Sequence changes in a minibinder against bacterial orotate phosphoribosyltransferase

Target, orotate phosphoribosyltransferase: MEEYKKRLSLILAETGALFFDRDLILKDGRPTPYFVNLGKFNTGRLLLELGSFFAEMLVSRSIVDKTDIIVGPSYKGSAIASATAAALFHYHGYDLLFDYDRKEAKKHGERSSSAALFVNSTFFDGCRVFIVDDVITSMETKYELIEKIDKESNSHGFNCEITGLGIAVDREQTTVVYDKEGNVILHKKGSNPIAEFASRTGISFFSVVGIREIVEHLYTNNIPLFISGQKRPIDKETKEKFDKYMETYGRE

Starting binder: MNPKALVREKLKERHRAYKKSISGLSKEKQKELLIEFSKAQEKLKKYLFKLVDKADKIIRGEDN

The two are predicted to dock like this:
């Protein structure tokens, strides 16, 4: 486990961005033993740390040399994109552009200019874009951002390349399965959303760290985190609930 | 190799070649033609992606 992944794991535990509790329900309706909420990265120091982890990933995987623009989906991803670009410059000497999409497009039947789709107007012909975001909660927002990038490119006659999508924490889980009435079918694995993303878009996926690696590191080193509102090491019962959750809904 | 990634790469190469072929025109005319070319390439990309999806379903046996 690389040092930057250990640091992210520690910060997630220390801040309560990663926590365990009873009666947690995902937006998709599945019970879960834990949440990841990167909204806890809400100070200048913590945001810089988060940007530094993306920067380390981009450098260590040799992606940074093939990238011109870091792009994040608004609103959360805009802060991540800004921090990643700043960290790339400050720590690694790479001075990349950054951008993020405009959420409030005009609706009056007139065509928006390319500037109306992306706030900083950074795109140019042949530019290479890497997308950053915090967690996979919905792939739909990622598909929508890709469409916006394509539309921006086409409206200017540009050909922009999307070199990848990176997230901070991968939950390593399958999609939810619903019955005909729209109810969650508990204990049933859906599809692999990462494989679907690559198959649908032709775009590579990356993560700074996966949840299994985080939990294993925290557990084996007795690193405290919030469990039912109290900061303590992961005990055997909590680890077993996590393992059972991953057996039930995890992807390989 | 991901076939859709290959499609994206080849479209990028074609765009570059087209841009070079019209580089002798005014900047205003070049922009007009590049916008038209990009729209045509977007349609081609979507069509090729559909063919990739169709082939993938046949390979998996999902289109029986």
């Amino acid at each position: 486990m690389e040092e930057y992944k250990k640091r992210l794991s520690l910060i997630l535990a220390e801040t309560g961005a990663l926590f365990f509790d009873r009666d947690l329900i995902l937006k998709d309706g599945r019970p879960t033993p834990y949440f990841v909420n990167l909204g806890k990265f809400n100070t200048g120091r913590l945001l810089l740390e988060l940007g530094s982890f993306f920067a380390e990933m981009l450098v260590s995987r040799s992606i940074v040399d093939k990238t011109d623009i870091i792009v994040g989906p608004s609103y959360k991803g805009s802060a991540i994109a800004s921090a990643t670009a700043a960290a790339l410059f400050h720590y690694h000497g790479y001075d990349l552009l950054f951008d993020y999409d405009r959420k409030e497009a005009k609706k009056h039947g007139e065509r928006s200019s390319s500037a109306a789709l992306f706030v900083n107007s950074t795109f140019f012909d042949g530019c290479r874009v890497f997308i950053v975001d915090d967690v996979i909660t919905s792939m739909e927002t990622k598909y929508e951002l890709i469409e916006k990038i394509d539309k921006e490119s086409n409206s200017h006659g540009f050909n922009c390349e999307i070199t990848g999508l990176g997230i901070a924490v991968d939950r390593e889980q399958t999609t939810v399965v619903y019955d005909k009435e729209g109810n969650v079918i508990l204990h049933k694995k859906g599809s692999n959303p990462i494989a679907e993303f690559a198959s649908r878009t032709g775009i590579s996926f990356f993560s700074v760290v996966g949840i299994r690696e985080i939990v294993e590191h925290l557990y084996t080193n007795n690193i405290p985190l919030f469990i039912s509102g109290q900061k303590r090491p992961i005990d055997k019962e909590t680890k077993e609930k996590f393992d059972k959750y991953m057996e039930t809904y995890g992807r390989e | 190799m991901n076939p859709k990634a290959l499609v994206r790469e080849k479209l990028k190469e074609r765009h570059r070649a087209y841009k070079k072929s019209i580089s002798g025109l005014s900047k205003e005319k070049q922009k007009e033609l590049l916008i038209e070319f990009s729209k045509a390439q977007e349609k081609l990309k979507k069509y090729l992606f559909k063919l990739v999806d169709k082939a993938d379903k046949i390979i998996r046996g999902e289109d029986n």

The site includes the target's helical residues D150 and S153 to H156, the loop from G157 to E161, loop residue D125, and a helix-to-loop stretch from A198 to I203. The binder meets it with two helices. Since the binder has 64 residues, every higher number belongs to the target. All structures and binding outcomes here come from computation, and none has been measured.

What does H15→K + L34→Q do to the starting binder? It is predicted to be strongly deleterious, so the start remains the best design so far. H15, on helix 1, hydrogen-bonds to target D125 and the G157 backbone and rests against F158 and N159, while L34, on helix 2, covers G157. Flexible polar replacements may fit this loop poorly, but the variant cannot be placed reliably on the target.

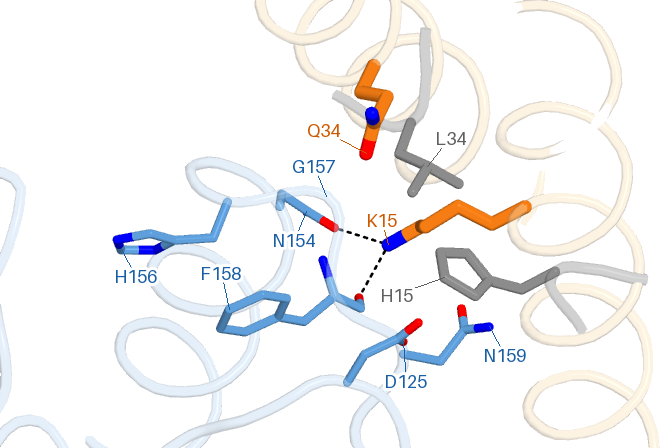
H15→K + L34→Q near target D125, G157, F158 and N159, with old side chains gray, new ones orange and target residues blue. Dashes in these pictures mark polar contacts in a single prediction; only those that persist from model to model count as bonds in the text.

How does K12→R + E42→D fare? This pair is predicted to be beneficial and is carried forward. On helix 1, R12 keeps the salt bridge to target E161, now also lies against it, and adds a backbone hydrogen bond with N159. On helix 2, the shorter D42 still bonds to N154 and remains near D150, but is no longer close to E147. Either a closer fit or less repulsion between acids could account for the gain.

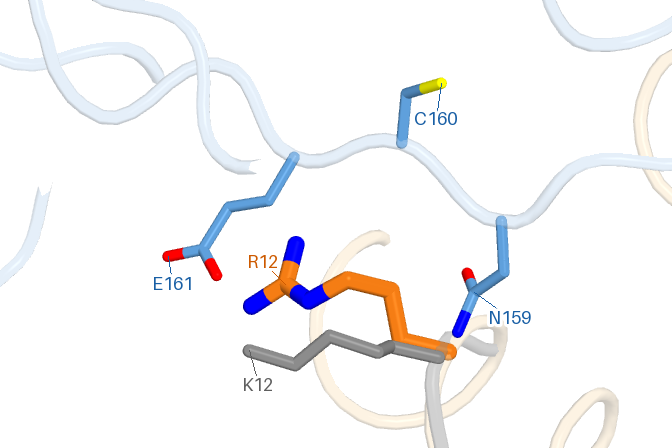
K12→R beside target N159, C160 and E161.

What follows from S38→N + D56→E? The variant is predicted to be strongly beneficial and becomes the best design so far. N38 stays against target N154 and G157 and adds a hydrogen bond to the F158 backbone, a natural partner for an amide. Farther along helix 2, E56 bonds to S199, which the shorter aspartate only grazes. Extra reach plausibly helps, though this variant cannot apportion the credit.

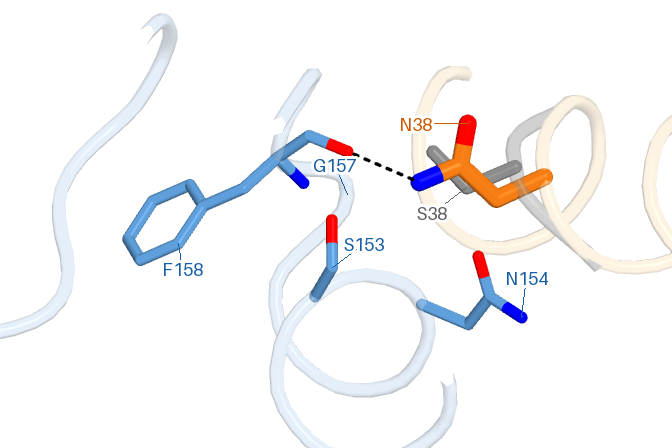
S38→N with target S153, N154, G157 and F158.

What is the effect of K4→H + E56→L? It is predicted to be deleterious, and neither change is kept. K4, on helix 1, hydrogen-bonds to the backbones of target S199 and R200, whereas histidine retains only the S199 bond. L56 makes no lasting contact, and binder R8 loses its packing against I203. The pair seems to loosen the hold on this end of the site.

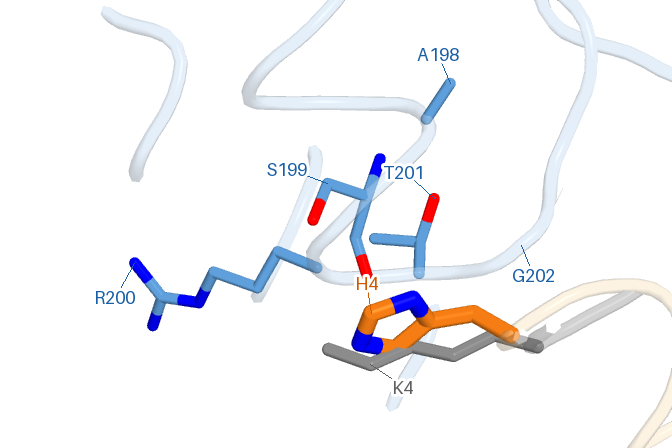
K4→H alongside target A198 to G202.

How does N38→L + D42→I compare with the best design so far? The pair is predicted to be strongly deleterious and is dropped. No dependable bound arrangement emerges. N38 bonds to the target F158 backbone, while D42 by now only brushes N154. Neither new side chain can hydrogen-bond, which may make them poor partners for this polar surface.

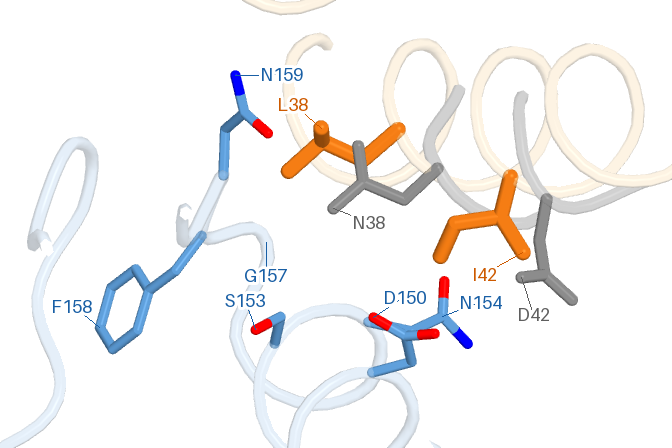
N38→L + D42→I near target D150, N154, G157 and F158.

What happens with R12→P + I35→L? These changes are predicted to be highly deleterious and are discarded. The variant's position on the target is uncertain. Proline cannot supply arginine's salt bridge to E161 and may distort helix 1. On helix 2, leucine reshapes a side chain that sits against target S155 and H156, so either change could contribute.

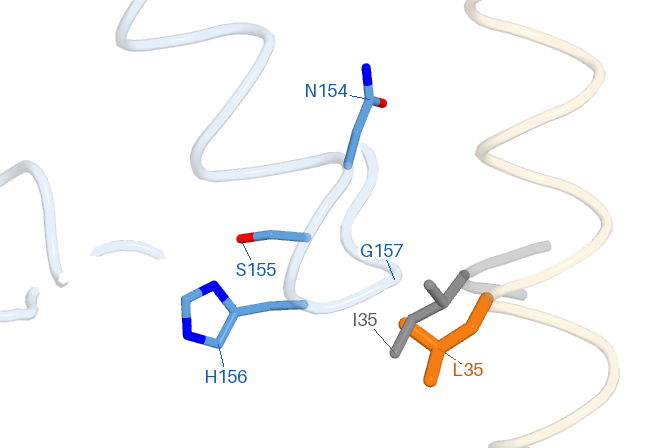
I35→L next to target N154, S155, H156 and G157.

What does E36→K + K39→Q bring? It is predicted to be beneficial, and both changes join the best design so far. Neither helix 2 position touches the target consistently, before or after, so the contacts do not explain the gain.

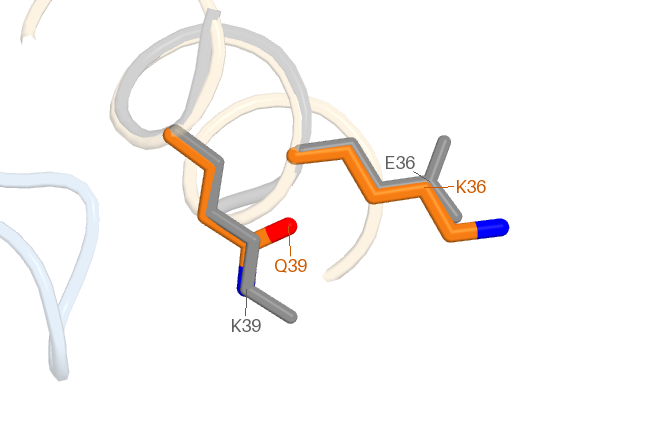
E36→K + K39→Q on the binder, with no target residue near enough to draw.

How does H15→F + E56→D turn out? The combination is predicted to be strongly deleterious and is set aside. F15 lies against target D125 and G157 to N159, but its ring cannot make histidine's hydrogen bond to the G157 backbone. Binder R12 also loses its backbone bond with N159, I35 its contact with H156, and N38 its contact with G157. Position 56 only grazes S199 either way, making the change at 15 the likelier cause.

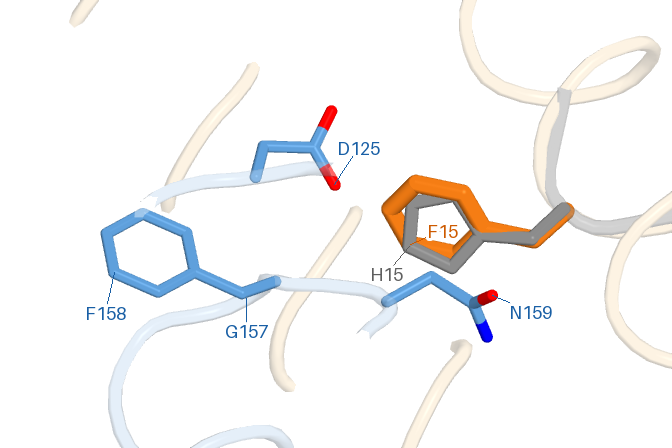
H15→F among target D125, G157, F158 and N159.

What comes of R12→S + N38→S? This variant is predicted to be highly deleterious and is not retained. S12 hydrogen-bonds to target N159 but gives up the E161 salt bridge, and S38 bonds to N154 in place of the F158 backbone. Binder H15 trades its G157 bond for one to D125, I35 shifts from S155 toward G157, and R16 pairs with E161. The new contacts apparently do not make up for the old.

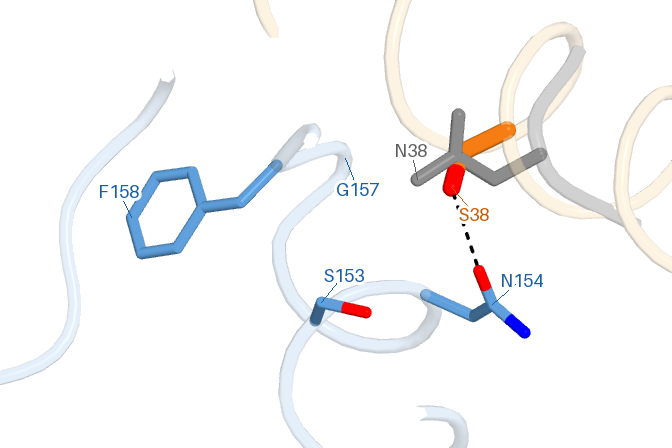
N38→S beside target S153, N154, G157 and F158.

Where does N38→Y + K45→Y lead? It is predicted to be strongly deleterious, leaving the best design so far unchanged. No trustworthy complex is obtained. Tyrosine may be too bulky for the space N38 occupies by target N154 and G157, and at position 45, on helix 2, it removes the charge that pairs with D150.

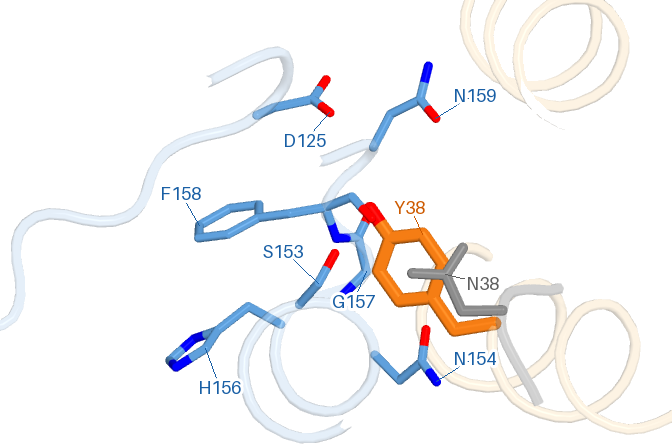
N38→Y laid onto the earlier design's pose, near target N154, G157 and F158.

How does the binder respond to I35→L + D42→N? The pair is predicted to be severely deleterious and is dropped. How the variant would sit on the target is unresolved. D42 has only a glancing contact with N154, whereas I35 rests on S155 and H156. Both variants containing L35 fare badly, suggesting that isoleucine's branching matters, although neither isolates it.

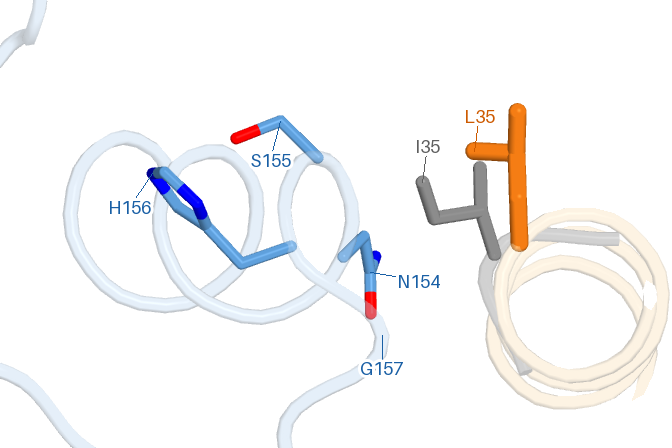
I35→L laid onto the earlier design's pose, with target N154 to G157.

What about N38→Q + K45→R? These changes are predicted to be deleterious and are not adopted. Q38 keeps asparagine's contacts, including the bond to the target F158 backbone, and R45 keeps the D150 salt bridge. Binder D42 gains a bond to N154, while I35 loses contact with S155. The longer side chains may nudge helix 2, but the contacts offer no clear explanation.

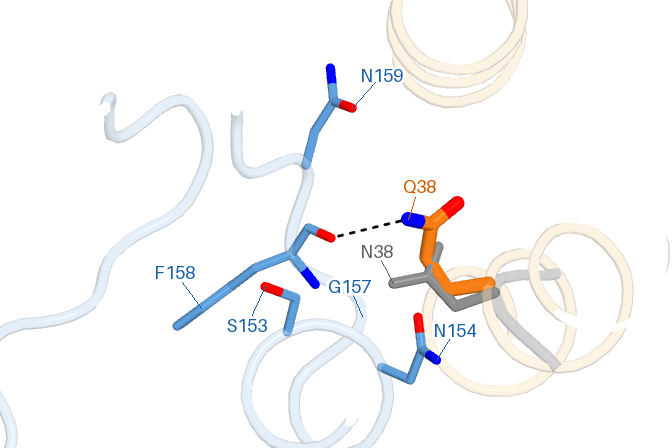
N38→Q near target N154, G157, F158 and N159.

What results from A5→V + R8→H? The variant is predicted to be strongly deleterious and is discarded. On helix 1, V5 meets target G202 as alanine does. H8 retains the bond to the T201 backbone but leans on G202 instead of I203. Crowding by valine or the loss of arginine's reach and charge could matter, though the contacts change little for so large an effect.

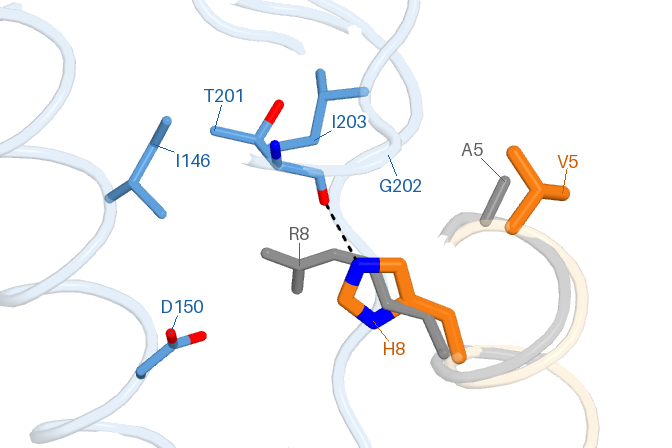
A5→V + R8→H with target T201, G202 and I203.

How does R16→Y + F49→S perform? It is predicted to be highly deleterious, so neither change stays. The variant has no convincing placement on the target. R16, on helix 1, only skims N159, while F49, on helix 2, lies against T201. Serine would give up that aromatic packing and might destabilize the binder itself, though the tyrosine could also be responsible.

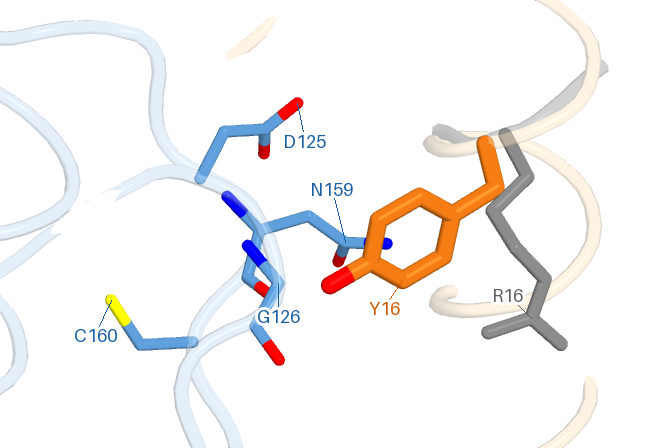
R16→Y laid onto the earlier design's pose, near target D125, G126, N159 and C160.

What does N38→S + K45→V do? The pair is predicted to be strongly deleterious and is not kept. S38 still touches target N154 and G157 but lacks the bond to the F158 backbone, and V45 loses the D150 salt bridge without finding another partner. Losing these polar links together probably explains the decline.

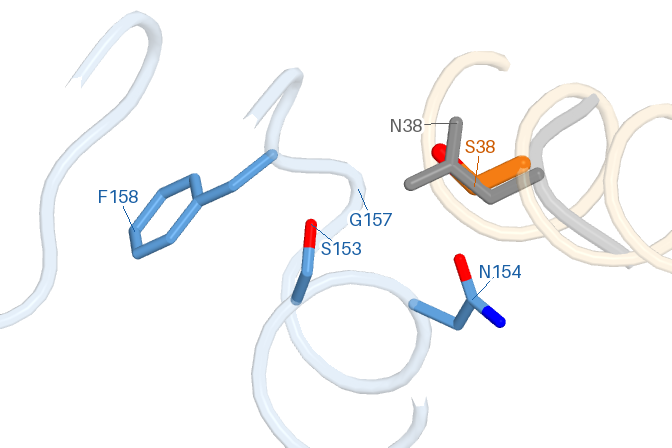
N38→S alongside target S153, N154, G157 and F158.

The best design overall carries K12→R + E36→K + S38→N + K39→Q + E42→D + D56→E, a set predicted to be strongly beneficial relative to the start, with a confidently modelled interface. Its sequence is: MNPKALVREKLRERHRAYKKSISGLSKEKQKELLIKFNQAQDKLKKYLFKLVDKAEKIIRGEDN

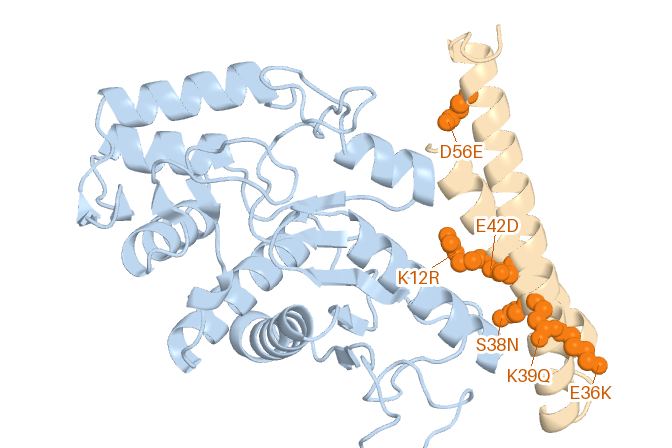
The final complex, with the target pale blue, the binder pale orange and side chains that differ from the start as orange spheres.

The predictions favor a binder that engages the target's G157 to E161 loop with well-fitted polar side chains: arginine at 12 for N159 and E161, histidine at 15 for the G157 backbone, and asparagine at 38 for the F158 backbone. L34 and I35 supply nonpolar packing alongside, while K19 and K45 pair with target D125 and D150. At the other end, the long basic K4 and R8 reach the target backbone from S199 to T201, with small A5 against G202 and aromatic F49 against T201.

The predictions disfavor variants that remove these hydrogen bonds or salt bridges, resize N38, replace I35 with leucine, or put proline in helix 1. Because every variant changes two positions, each preference for a single residue remains an inference.